Interviewer: The target is an HU family DNA-binding protein from Mycoplasmoides: MAVNSKSNKVVASNKKEILSRVSELLATKTKSNHSISQKDINLLLETYFDVLLETLQVEKEVRLFDLGKIKIVATPARTAINPKTKEKIIVKAKNSPKFTFSKKIKELVNDKTSD

The starting minibinder is: SDEVAEEIAEVLQAMEKATSSENAEEELEKLLERLEKILEKAEGNEGLQAMILLIMLEIYFVYRVFRVFNKNS

Designer: None of these binders has been made or tested, and all structures and binding effects are predictions.

Interviewer: The first mutant is Q13E/F66N. Binder Q13 rests against target V109, and binder F66 against target P97. Should it bind worse than the starting design?

Designer: Yes, it is predicted to bind worse. Its position on the target is uncertain, so I can't describe new contacts. Losing an aromatic ring against proline may hurt, but either swap could be responsible.

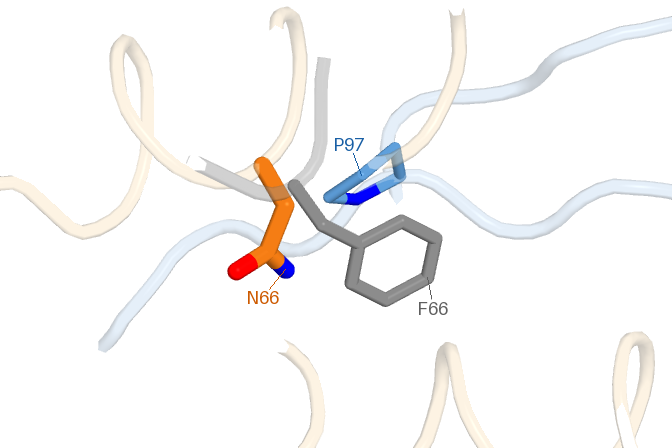
Binder swap F66N is shown near target P97, with the old side chain gray, the new one orange and target residues blue. Dashes in these pictures mark polar contacts in a single prediction; the text follows the consensus of the predictions, so the two can differ.

Interviewer: In L32I/V65A/F66T, the original leucine touches target N14, the valine meets target F49, L56, I70 and P97, and the phenylalanine shares P97. Where does this land relative to the start?

Designer: Below it in predicted binding, with no reliable placement. Alanine and threonine may leave that nonpolar patch poorly covered, though the swaps can't be judged separately.

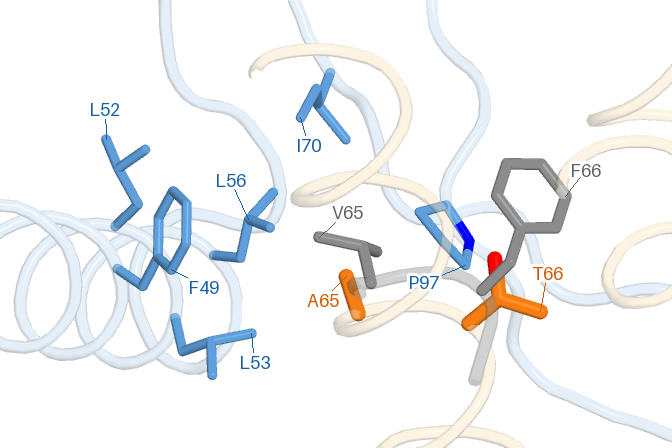
Binder swaps V65A/F66T are shown with target F49, L56, I70 and P97.

Interviewer: Binder F61 sits against target L45, Y48 and F49. If F61K were made, would it lose grip?

Designer: Yes, its predicted grip loosens greatly, and no dependable bound structure emerges. The likely cost is burying a charge among hydrophobic side chains.

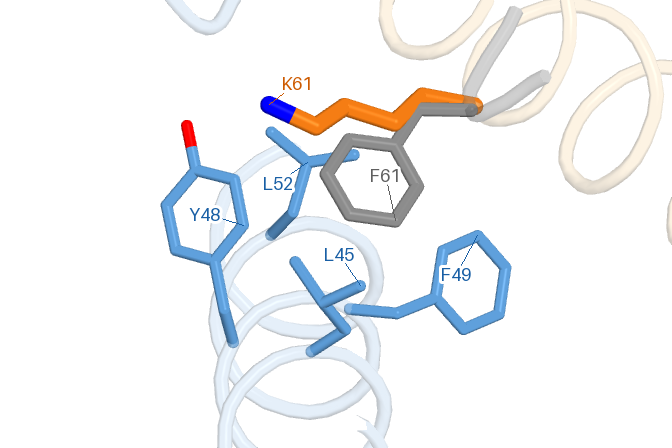
Binder swap F61K is shown with target L45, Y48, F49 and L52.

Interviewer: L57I/F61M changes that same phenylalanine, plus the leucine a turn earlier in helix 3, which touches target L45. Which way does affinity shift?

Designer: Sharply upward, by prediction, making this the best design so far. Binder I57 keeps target L45 and adds I18, while binder M61 keeps the ring's partners and adds target L52. Binder E58 also gains a hydrogen bond to target Y48. Flexible, nonpolar methionine may fit better than phenylalanine without lysine's charge, but isoleucine could share the credit. Both carry forward.

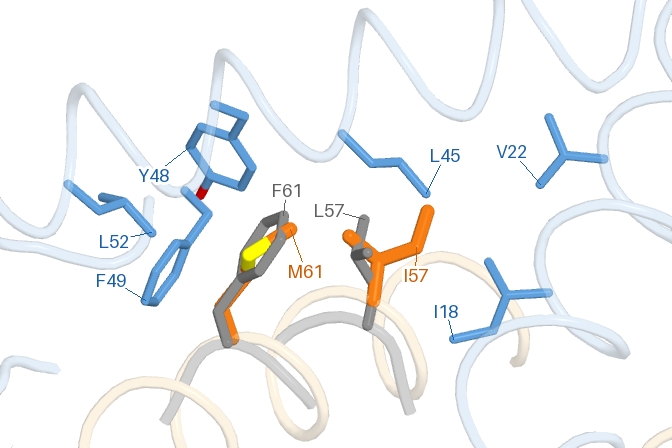
Binder swaps L57I/F61M are shown with target I18, L45, Y48, F49 and L52.

Interviewer: Besides that bond, binder E58 contacts target L64, F65 and L67, while binder Q49 only grazes target R21. Would Q49Y/E58A be a stronger or weaker candidate?

Designer: Neither; predicted binding is equivalent, so it isn't kept. The tyrosine lies against target R21 and hydrogen-bonds to it, while the alanine retains only target L64. A gain and a loss may cancel.

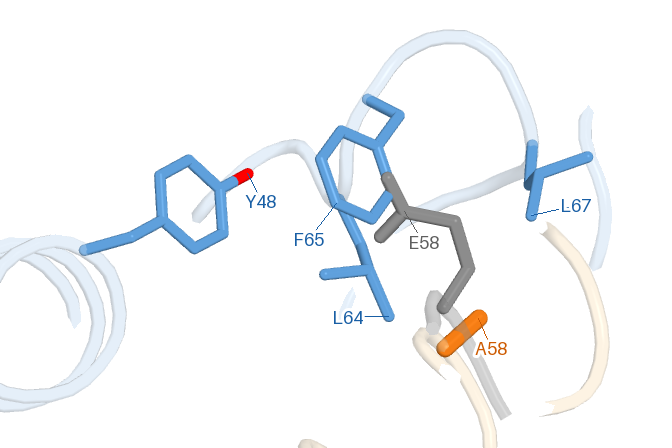
Binder swap E58A is shown with target Y48, L64, F65 and L67.

Interviewer: Binder E36, in helix 2, lies against target E17. Should E36W bind worse than the best design so far?

Designer: Yes, worse in the prediction. Tryptophan still touches target E17, and the contacts don't explain the drop.

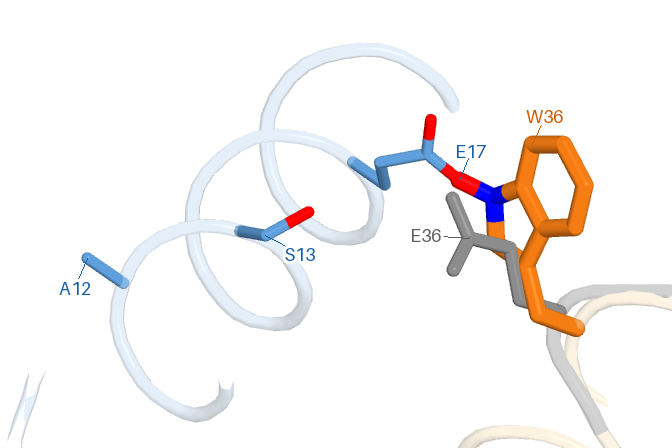
Binder swap E36W is shown with target A12, S13 and E17.

Interviewer: Binder E46, early in helix 3, touches target L25. Where does E46M land?

Designer: On par in computed binding, so glutamate stays. Methionine reaches target T28 as well as L25, but that contact apparently adds little.

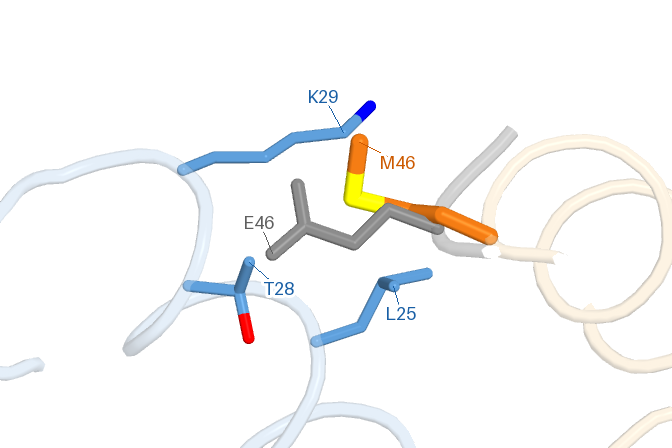
Binder swap E46M is shown with target L25, T28 and K29.

Interviewer: Binder L53 meets target R21 and V22, and binder F69 meets target I72 and P97. Would L53M/F69Y lose grip?

Designer: Yes, its grip is expected to loosen. The tyrosine adds target L56, but the methionine trades target V22 for I18, and binder E46 leaves target L25. Helix 3 may sit less well, though I can't say which swap matters.

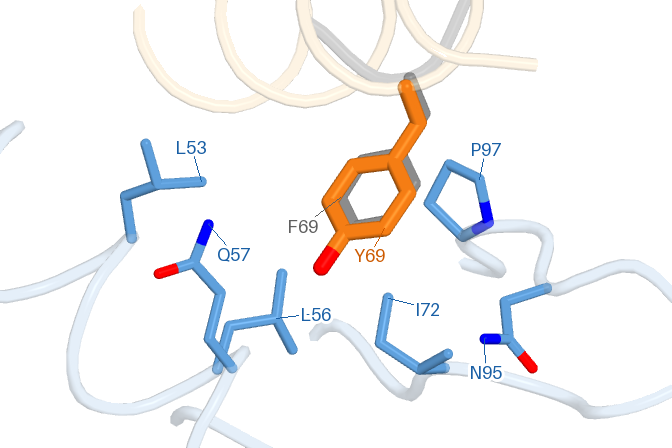
Binder swap F69Y is shown with target L56, I72 and P97.

Interviewer: Binder E33, in helix 2, now has no steady partner. Which way does E33Y move affinity?

Designer: Neither way; predicted affinity is about unchanged, and the swap is dropped. The ring only brushes target N14, probably too lightly to matter.

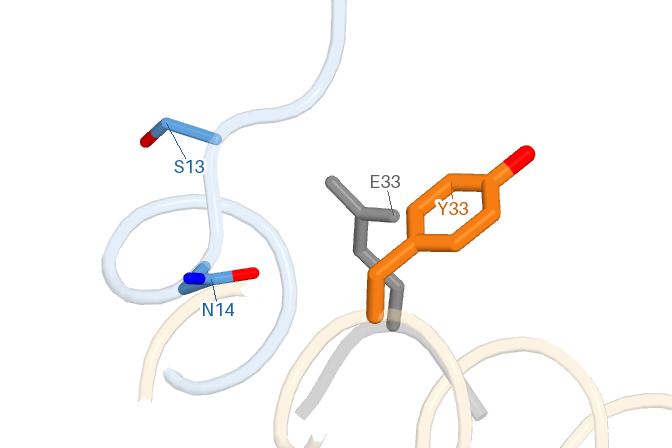
Binder swap E33Y is shown with target S13 and N14.

Interviewer: Binder E43, in a loop, forms a salt bridge with target R21. Is E43R a stronger or weaker candidate?

Designer: Stronger, the prediction suggests, and it becomes the best design so far. The arginine sits near the like charge of target R21 but bridges to target E24. Meanwhile, target R21 gains a salt bridge from binder E40 and a hydrogen bond from binder Q49. These pairings may outweigh the repulsions, including a new one between binder E40 and target E17.

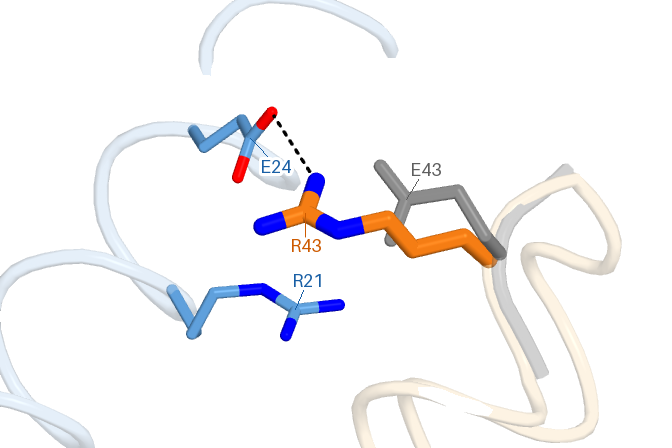
Binder swap E43R is shown with target R21 and E24.

Interviewer: Binder A9, in helix 1, skims target V109, and binder L32 touches target N14. Should A9Q/L32F bind worse than this new reference?

Designer: Yes, weaker binding is predicted. The glutamine reaches target K112 and the phenylalanine adds target I18, but binder M56 loses I18 and binder I57 loses target L45. The ring may displace helix 3 contacts, although its effect isn't isolated.

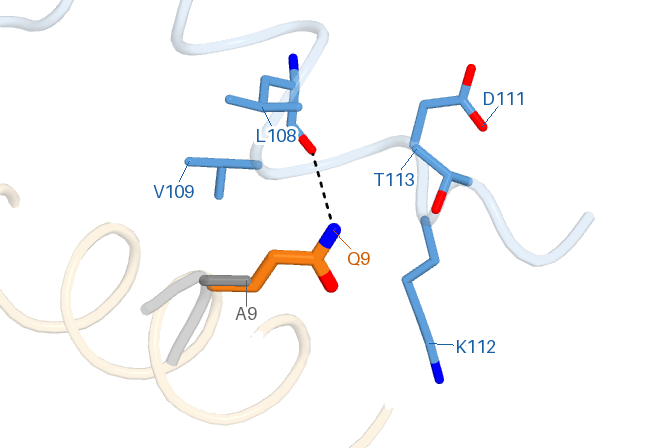
Binder swap A9Q is shown with target V109 and K112.

Interviewer: Binder L12 nestles against target F101 and V109, and binder Y60 against target K15 and I18. Where does L12K/Y60F land?

Designer: Below the best design so far, as modelled. The lysine keeps only target F101, while the phenylalanine adds target V11 and N14. A charge on a nonpolar patch is a plausible cause, but the missing hydroxyl could also matter.

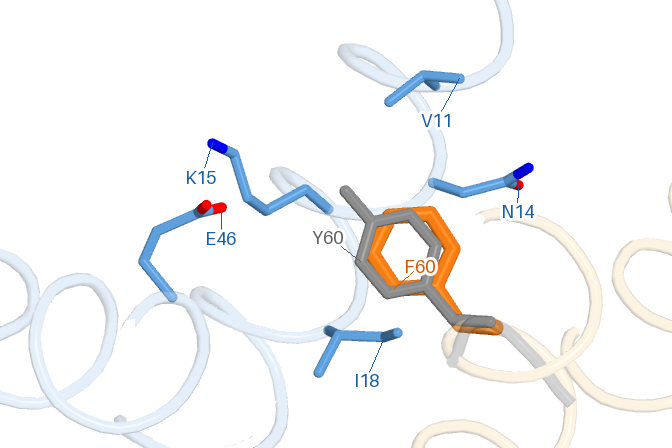
Binder swap Y60F is shown with target V11, N14, K15 and I18.

Interviewer: Binder L39 touches target R21, binder F66 touches target P97, and binder F69 touches target I72, N95 and P97. Would L39E/F66W/F69W lose grip?

Designer: No, its predicted grip stays about the same, so it isn't adopted. The glutamate forms a salt bridge with target R21, binder W66 adds target I70, K98 and F99, and binder W69 hydrogen-bonds to the backbone of target N95. Losses may offset this, since binder V62 leaves target I70 and binder V65 leaves target L56.

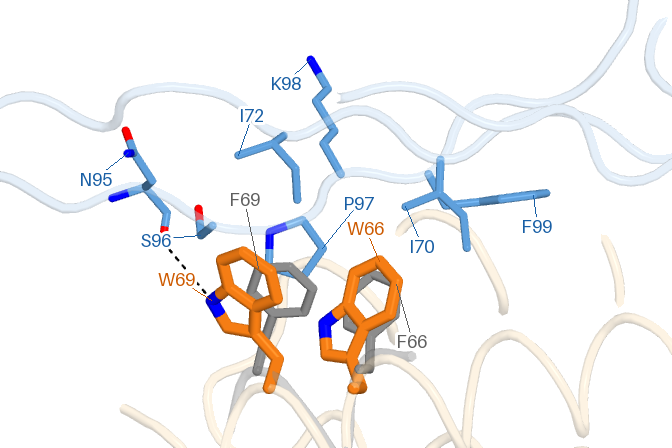
Binder swaps F66W/F69W are shown with target I70, I72, N95, P97, K98 and F99.

Interviewer: Binder V62 contacts target I70 and F99. Binder R64 lies on target F49 and bridges to target E46, near the like charge of target K15. Which way does V62T/R64K shift affinity?

Designer: Steeply downward, by prediction. The threonine loses target F99, while the lysine keeps both the bridge and target F49. A hydroxyl in a hydrophobic spot may be costly, or lysine may be a poor substitute for arginine's broad charged group.

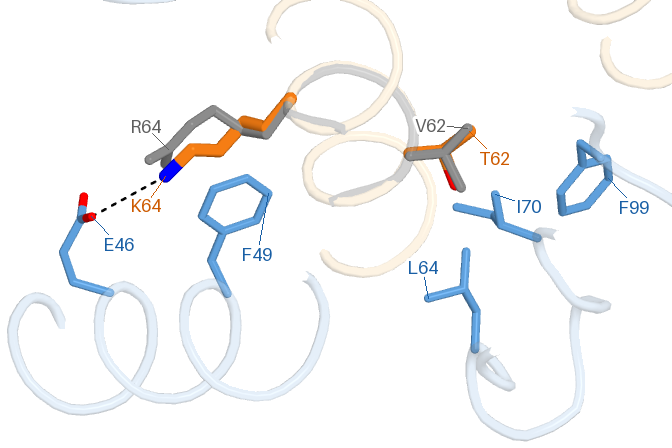
Binder swaps V62T/R64K are shown with target E46, F49, I70 and F99.

Interviewer: E58M/R64Y replaces that arginine and the glutamate that bonds to target Y48 and touches target F65 and L67. Is it a stronger or weaker candidate?

Designer: Much weaker in predicted binding. The methionine contacts target L64, F65 and L67 but loses Y48, and the tyrosine keeps target F49 without the salt bridge. Since the earlier mutant containing E58A holds level, I suspect the arginine's loss, though that remains an inference.

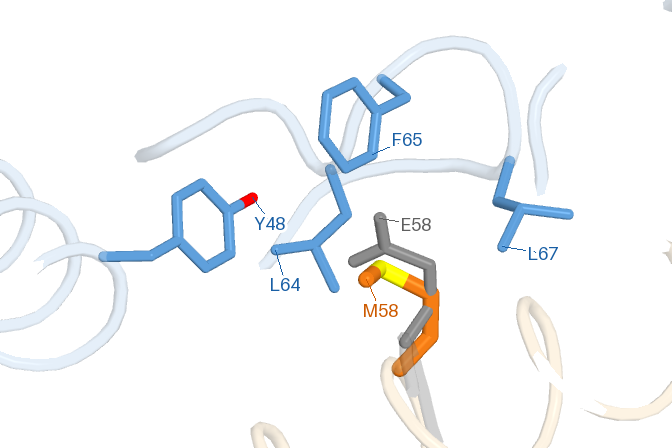
Binder swap E58M is shown with target Y48, L64, F65 and L67.

Interviewer: Binder E33 now grazes target V10 and N14, and binder M56 rests on target I18. Should E33G/M56L bind worse?

Designer: No, it is predicted to bind about the same, and it isn't kept. The glycine only skims target N14, and the leucine preserves the nonpolar contact with target I18, which may be enough.

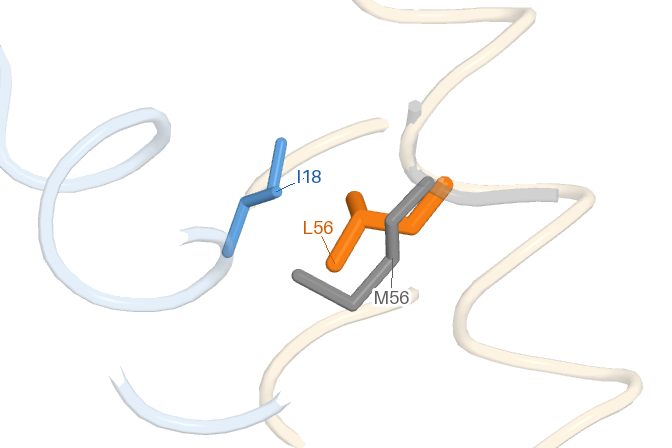
Binder swap M56L is shown with target I18.

Interviewer: Binder Q13 touches target V109, binder E29 touches target V10, and binder V68 scarcely reaches target F49 and L53. Where does Q13R/E29A/V68Y land?

Designer: Above the best design so far in predicted binding, so these swaps are kept. The arginine hydrogen-bonds to the backbone of target V109, and the alanine meets target S7. The tyrosine lies against target L53 and hydrogen-bonds to target Q57. Longer reach at positions 13 and 68 may help, even though binder R43 loses its bridge to target E24, but no single swap can claim the gain.

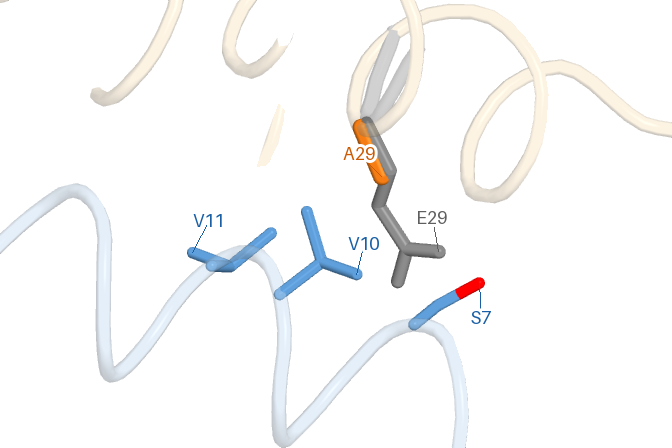
Binder swap E29A is shown with target S7, V10 and V11.

Interviewer: Which design is best overall?

Designer: The one carrying Q13R/E29A/E43R/L57I/F61M/V68Y. Its interface is confidently modelled, and it is predicted to bind far better than the start: SDEVAEEIAEVLRAMEKATSSENAEEELAKLLERLEKILEKARGNEGLQAMILLIMIEIYMVYRVFRYFNKNS

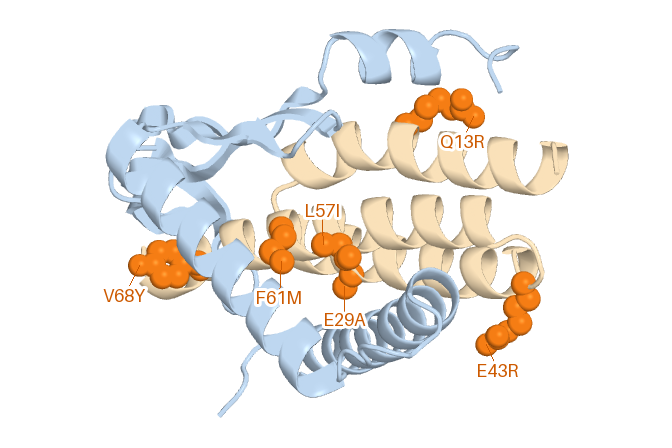
The final complex is shown with the target pale blue, the binder pale orange and side chains that differ from the start as orange spheres.

Interviewer: What does this target want from a binder?

Designer: The predictions favor a hydrophobic face on helix 3. Binder I57 and M61 cover the patch formed by target I18, L45, Y48, F49 and L52. Valines at binder positions 62 and 65 and aromatic rings at 66 and 69 cover the target's strands, while binder L12 and M15 extend the nonpolar surface to target F101.

Around that core, they favor long side chains that make polar contacts: binder R64 to target E46, binder Y68 to target Q57, and binder R13 to the backbone of target V109. Arginine is also preferred to glutamate at binder position 43.

They argue most directly against lysine at binder position 61 and tryptophan at 36. Combined swaps also suggest avoiding polar residues at 12, 62 and 66, shrinking V65 or replacing R64. Extra contact alone, as with E46M, doesn't reliably improve predicted binding.